# Shaping a minibinder for an anti-sigma factor antagonist

The target is an anti-sigma factor antagonist from Sphingomonadales: MSGGSLDWNSEHRDGARIVAPAGRVDEATATFFAESLAASVADGGRIVIDLAEIAYMSSRGLRGLTLAQRKASEAGARIVLARPNETMREILAISRYDMIFRVFETVEEALVDEA

The starting design is a 72-residue minibinder: SPFIPVSEKKMKRLVGLFEKKAKELGIKKLTINNTLDALIAVEDEYGLTSNDIFQLMRVVFDKYYDEIMANE

The predicted pose of the binder on its target:
């Protein structure tokens, strides 16, 4: 029936925005993911994407991350990633997105990253 | 690993499709963004599986790494 679902969660902490989507980023949800993320970066500052509840991300989901990165750069924002599970870590490694984005094991480490 | 290797023959074909698509899209210098555009266009046109597109991404980013990073 449904190809997947994605819940969107966001909070501010220590001068940064923490985005913690939950579910799958697949063909059914990738547009929602990309648009929600683009809206989250518009204010500038540090954005931490907490991947702990993301089970999987498709190629279009990865494209959404890159589009958000471009928008963040234009807005003076900086995106970092935290807490990928083993599947997400493999996806990031295969696609070389671990060379594009800084990836942290904890949200706390991502919040204090000095770039 | 959830992904399996693609044969060398198939991968050469897929990389060729990427290169042709990049030219068709008018890409002069590869960037992260336009490389992904071309990859997704190939995925859509040829109905690539998740395994195929992720393996193609790895090879394309490896092959064109120096150019992409120079244009970022």
């Amino acid at each position: 029936m449904s190809g997947g679902s994605l819940d969107w969660n966001s909070e501010h902490r220590d001068g940064a925005r923490i985005v913690a989507p939950a579910g799958r980023v697949d063909e059914a949800t990738a547009t929602f993911f990309a648009e929600s993320l683009a809206a989250s970066v518009a204010d500038g500052g540090r954005i931490v994407i907490d991947l702990a509840e993301i089970a999987y991300m498709s190629s279009r989901g990865l494209r959404g991350l890159t589009l958000a990165q471009r928008k963040a750069s234009e807005a003076g924002a900086r995106i970092v990633l935290a807490r990928p599970n083993e599947t997400m870590r493999e996806i990031l490694a295969i696609s070389r997105y671990d060379m594009i984005f800084r990836v942290f094991e904890t949200v706390e480490e991502a919040l204090v990253d000095e770039a | 690993s959830p992904f399996i290797p693609v044969s060398e023959k198939k991968m050469k074909r897929l990389v060729g499709l990427f290169e042709k698509k990049a030219k068709e899209l008018g890409i002069k210098k590869l960037t992260i963004n336009n490389t992904l555009d071309a990859l997704i266009a190939v995925e859509d046109e040829y109905g690539l599986t998740s395994n195929d597109i992720f393996q193609l991404m790895r090879v394309v980013f490896d092959k064109y790494y120096d150019e992409i990073m120079a244009n970022e």

The site on the target is mostly helical. It has a hydrophobic patch (Leu62, Ile91, Ile94, Tyr97), a row of positive charges (Arg60, Arg63, Arg70) and a loop carrying Arg96. The binder meets it with its N-terminal loop and helices 2 and 3.

All structures and effects on binding described here come from a predictive model, not from experiments. Each mutant is made from the best design so far, called the template, and compared with it.

## Helix 3 and the N-terminal loop

The first mutant, F61D, ranks about level with the template. The binder's Phe61 rests against the target's Arg96, and Asp61 does the same without forming a salt bridge. The aromatic ring seems dispensable here, but the swap offers no advantage and is not kept.

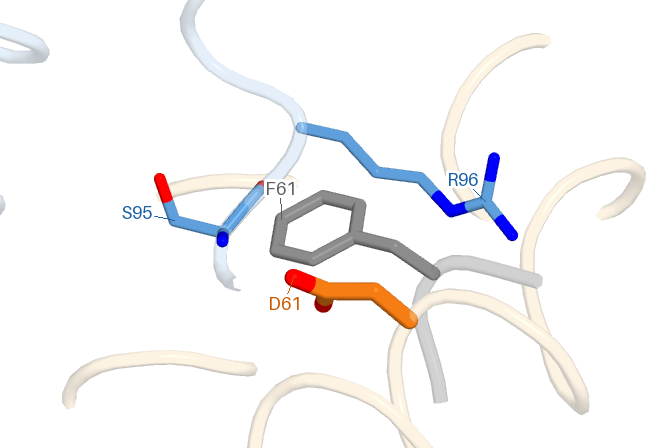
F61D is shown with the old side chain in gray, the new one in orange, and the target's Ser95 and Arg96 in blue. The close-ups each come from a single predicted structure, whose polar contacts are dashed; only those that persist from model to model count as bonds in the text.

With F54V and D62V together, predicted binding is weaker. The binder's Phe54 nestles among the target's Ser58, Leu62, Ile91 and Ile94, whereas valine reaches only Ser59. At binder position 62, valine gives up the salt bridge to the target's Arg96. Either loss could matter, and the template stays.

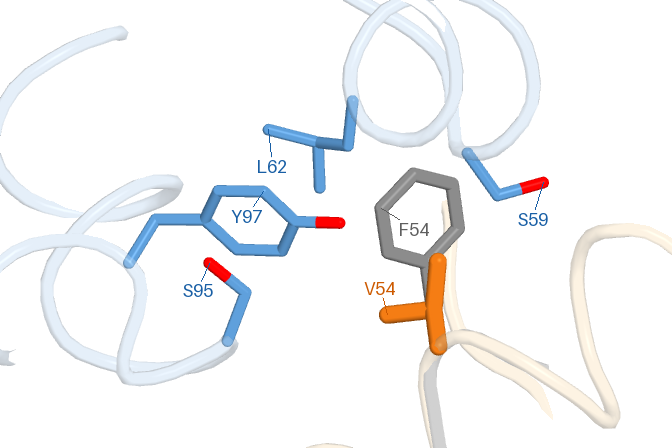
F54V appears with the target's Ser59, Leu62, Ser95 and Tyr97, the old binder overlaid on the new pose.

F3V, in the N-terminal loop, makes a poorer predicted binder. The phenylalanine ring spans the target's Glu90, Ile91 and Ile94, while valine touches only Ile94. The smaller side chain probably covers too little of this surface, so the binder keeps Phe3.

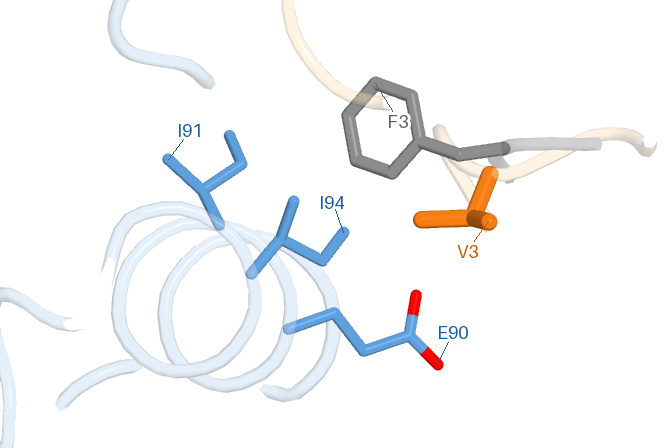
F3V sits beside the target's Glu90, Ile91 and Ile94.

Swapping in threonine with D62T leaves predicted binding essentially unchanged. A hydrogen bond to the target's Arg96 replaces the salt bridge, suggesting that a neutral polar partner serves about as well as a charged one. The template retains Asp62.

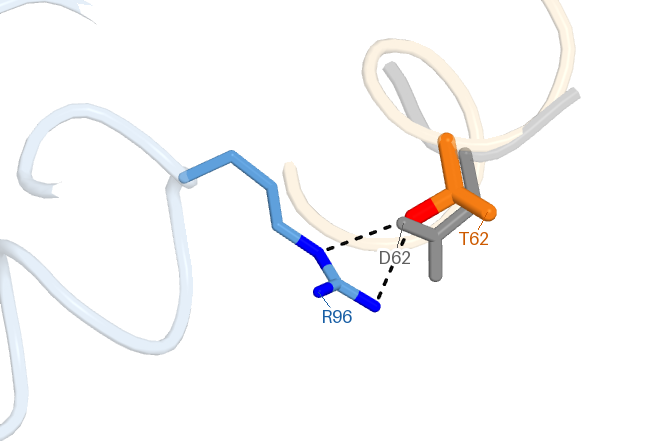
D62T is drawn with the target's Arg96.

The I53V mutant ranks higher. Both side chains lie against the target's Ser59, so the local contact does not explain the gain. Elsewhere, the binder's Arg58 gains a salt bridge to the target's Glu90, and its Met69 meets the target's Met99. Trimming the side chain may let helix 3 settle differently. This mutant becomes the template.

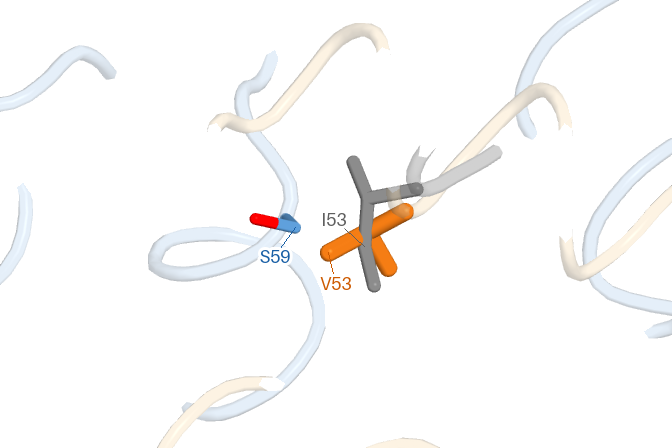
I53V lies next to the target's Ser59.

## Helix 2 and the arginine row

D44R is expected to be a much weaker binder. In the current template, Asp44 forms a salt bridge with the target's Arg63. Arginine removes that pairing and puts a positive charge near the target's Arg60, so lost attraction and added repulsion probably both contribute.

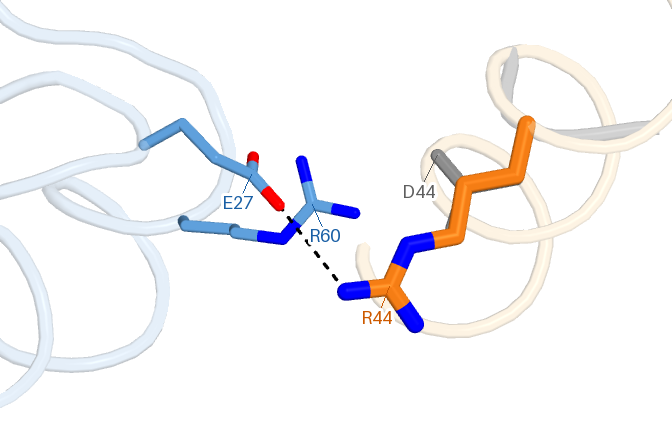
D44R is shown with the target's Glu27 and Arg60, the old binder superimposed on the new pose.

A neutral swap at the same position, D44Q, also ranks far lower. Glutamine finds no lasting partner in place of the target's Arg63, and the binder shifts on the site. Since removing the charge is costly even without reversing it, the acid itself appears to matter. Asp44 stays in the template.

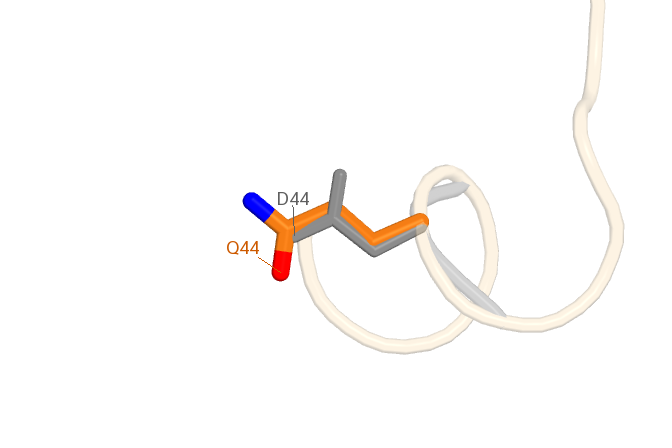
D44Q is shown with the old binder laid over the new pose and no target residue near enough to draw.

Combining N33H with E43H makes the design far less likely to bind, by the model. The binder's Asn33 only grazes the target, while His33 touches the target's Arg63, Thr66 and Arg70 and hydrogen-bonds to the last. At binder position 43, however, histidine loses glutamate's hydrogen bond to the target's Ser59 and salt bridge to Arg63. That loss may outweigh the new contacts, though neither swap is tested alone. Both are dropped.

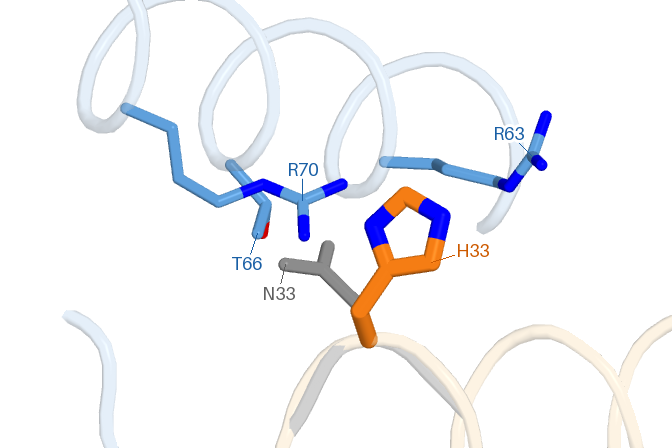
N33H faces the target's Arg63, Thr66 and Arg70, with the old binder overlaid on the new pose.

## The hydrophobic patch and its polar borders

Predicted binding is much weaker with F54W. Tryptophan keeps most of phenylalanine's neighbours and adds the target's Tyr56, Ile94 and Ser95. Further along helix 3, though, the binder's Arg58 and Met69 lose their respective target partners, Glu90 and Met99. The larger ring may disturb how the helix sits, and it is not kept.

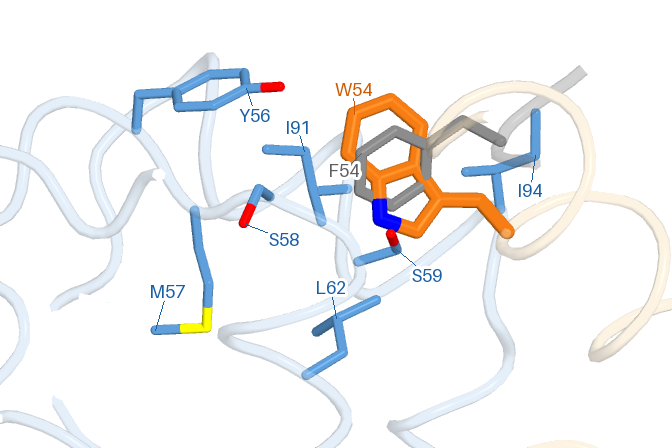
F54W is surrounded by target residues including Tyr56, Leu62, Ile91 and Ile94.

The mutant pairing N33E with F61M is a far better predicted binder. Where asparagine hardly reached the target, glutamate leans on the target's Thr66 and forms a salt bridge with Arg70, taking over that pairing from the binder's Asp37. The binder's Met61 stays against the target's Arg96, and its Ile32 and Leu36 gain contacts. The charge pair is a plausible explanation, but the swaps cannot be credited separately. Both enter the template.

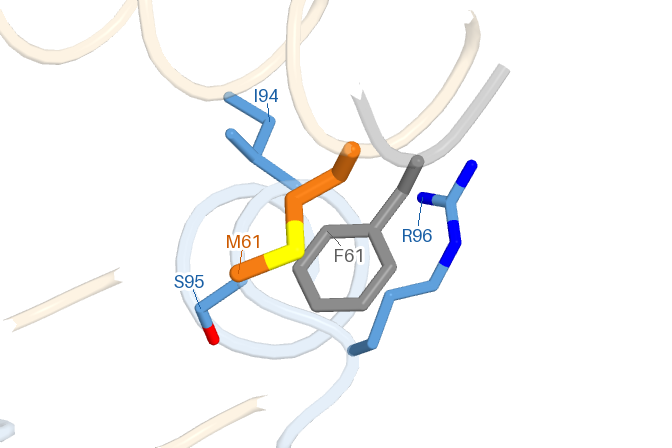
F61M appears beside the target's Ile94, Ser95 and Arg96.

E33R together with L36F ranks far lower. The salt bridge to the target's Arg70 gives way to two arginines in close contact, which probably repel. Meanwhile, the binder's Leu36 touches the target's Ser59, Leu62, Arg63 and Tyr97, of which phenylalanine retains only Tyr97. Charge and shape could both be responsible, and neither swap is carried forward.

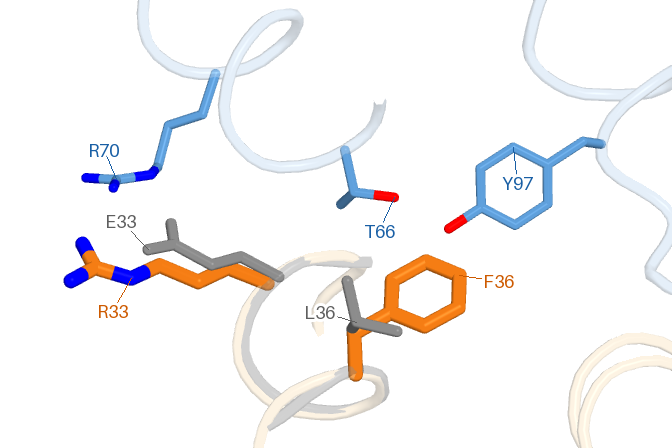
L36F and E33R are drawn with the target's Thr66, Arg70 and Tyr97, the old binder laid over the new pose.

Two conservative swaps, E43Q and S50T, give weaker predicted binding. The template's Glu43 hydrogen-bonds to the target's Ser59, and its Ser50 to the target's Tyr56. Glutamine merely brushes the surface, and threonine touches the tyrosine without the bond. Losing either hydrogen bond could account for the result, and the template is unchanged.

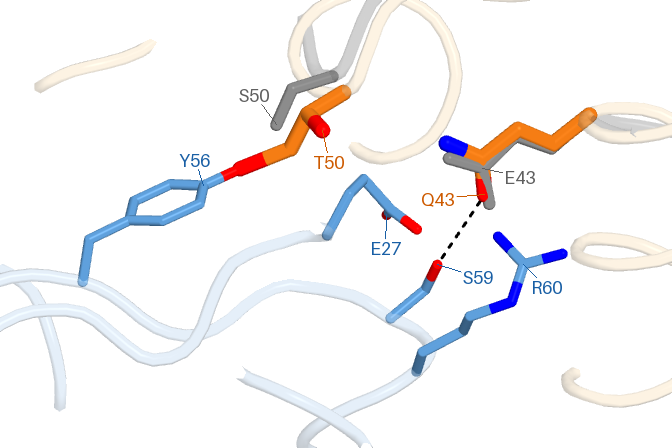
E43Q and S50T are shown with the target's Glu27, Tyr56, Ser59 and Arg60.

By the model, F54Q is less likely to bind. In this template, Phe54 fits against the target's Tyr56, Ser58, Leu62 and Ile91, while glutamine makes only glancing contacts. A flexible polar side chain seems a poor substitute for a ring on this largely nonpolar surface.

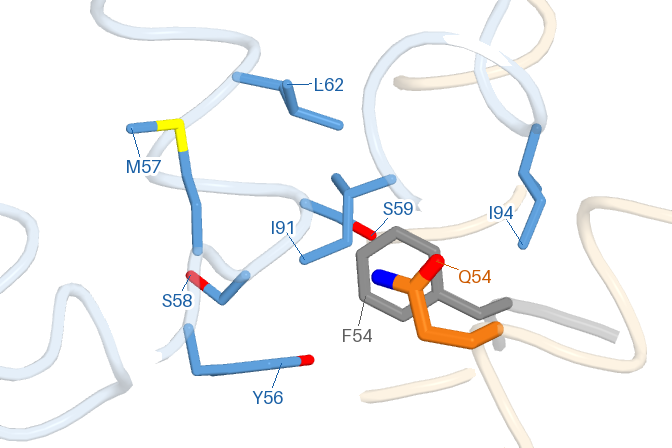
F54Q is seen among target residues including Tyr56, Ser58, Leu62 and Ile91.

The mutant carrying F54S and Y65E is a poorer predicted binder. Serine scarcely reaches the patch that phenylalanine covered. At binder position 65, glutamate trades tyrosine's contacts with the target's Arg96 and Met99 for a salt bridge to Arg96. The missing Phe54 ring is a likely cause, given the other swaps there, although Y65E may contribute. Neither is kept.

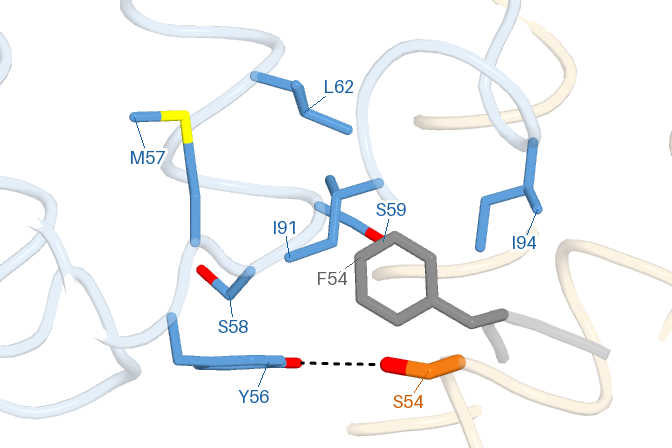
F54S is pictured with target residues including Tyr56, Leu62, Ile91 and Ile94.

## Around the target's Thr66 and Arg70

Shortening an acid with E33D weakens predicted binding. Like glutamate, aspartate touches the target's Thr66 and pairs with Arg70, so the local contacts do not explain the difference. The losses appear in helix 3, including the salt bridge from the binder's Arg58 to the target's Glu90. Perhaps the shorter reach requires a small adjustment across the binder. The template keeps Glu33.

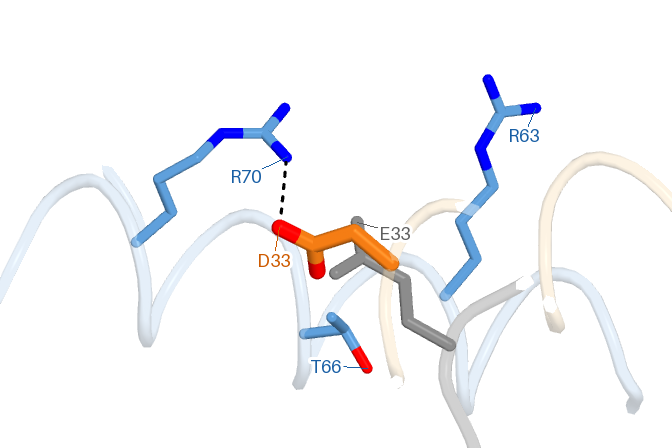
E33D sits near the target's Arg63, Thr66 and Arg70.

With I40W and M57S, the design is expected to be a stronger binder. The binder's Ile40 touches the target's Ser59, Arg60 and Arg63, whereas tryptophan stretches along Arg63, Thr66, Leu67 and Arg70, with a backbone hydrogen bond to Arg63. At binder position 57, serine gives up methionine's contacts with the target's Leu62 and Ile94 but hydrogen-bonds to the backbone of Ser95. A broad ring plausibly suits the long arginine side chains, but the whole binder shifts and neither swap is isolated. Both are kept.

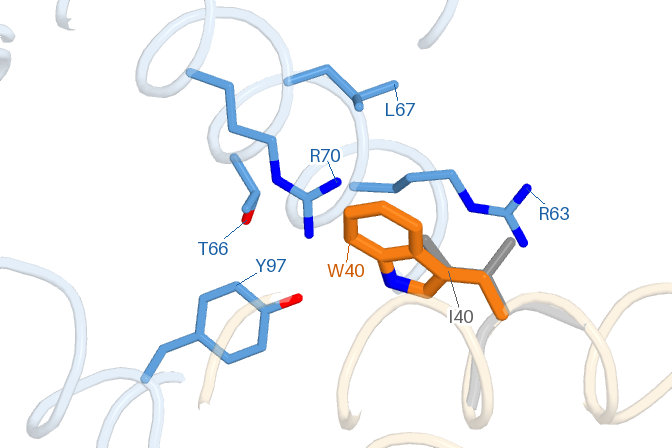
I40W is shown with the target's Arg63, Thr66, Leu67, Arg70 and Tyr97, the old binder superimposed on the new pose.

## The whole interface

The best design carries N33E, I40W, I53V, M57S and F61M. It ranks far higher than the starting design, and its interface is predicted with confidence.

Its sequence is: SPFIPVSEKKMKRLVGLFEKKAKELGIKKLTIENTLDALWAVEDEYGLTSNDVFQLSRVVMDKYYDEIMANE

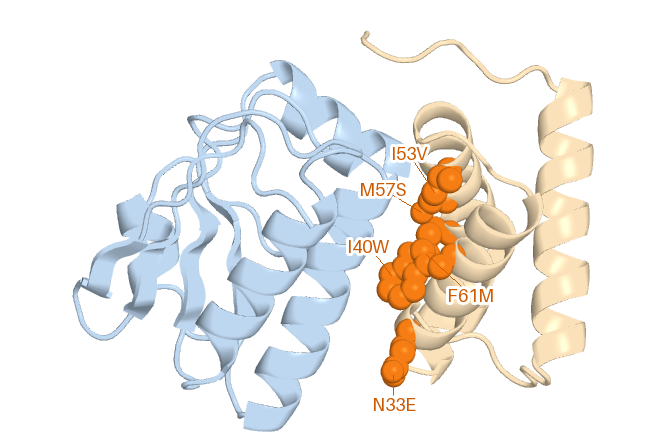
The final complex shows the target in pale blue and the binder in pale orange, with side chains that differ from the start as orange spheres.

The predictions favor an acidic helix 2 facing the target's arginine row. The binder's Glu33 and Asp37 pair with the target's Arg70, while its Glu43 and Asp44 pair with the target's Arg60 and Arg63. Single swaps support an acid at position 44 and glutamate over aspartate at 33. Every mutant that removes an acid from this helix ranks lower, so neutral or positive replacements are best avoided.

On the hydrophobic patch, the model prefers phenylalanine at binder positions 3 and 54. Valine appears too small at 3, and at 54 both polar glutamine and bulky tryptophan fare worse. Valine is favored over isoleucine at 53, while the support for the binder's Leu36, Trp40, Ser50, Ser57 and Met61 comes only from paired swaps. Binder positions 61 and 62, beside the target's Arg96, look more tolerant. Overall, the predictions favor acids that comfortably reach the arginine row and rings sized to fit the patch.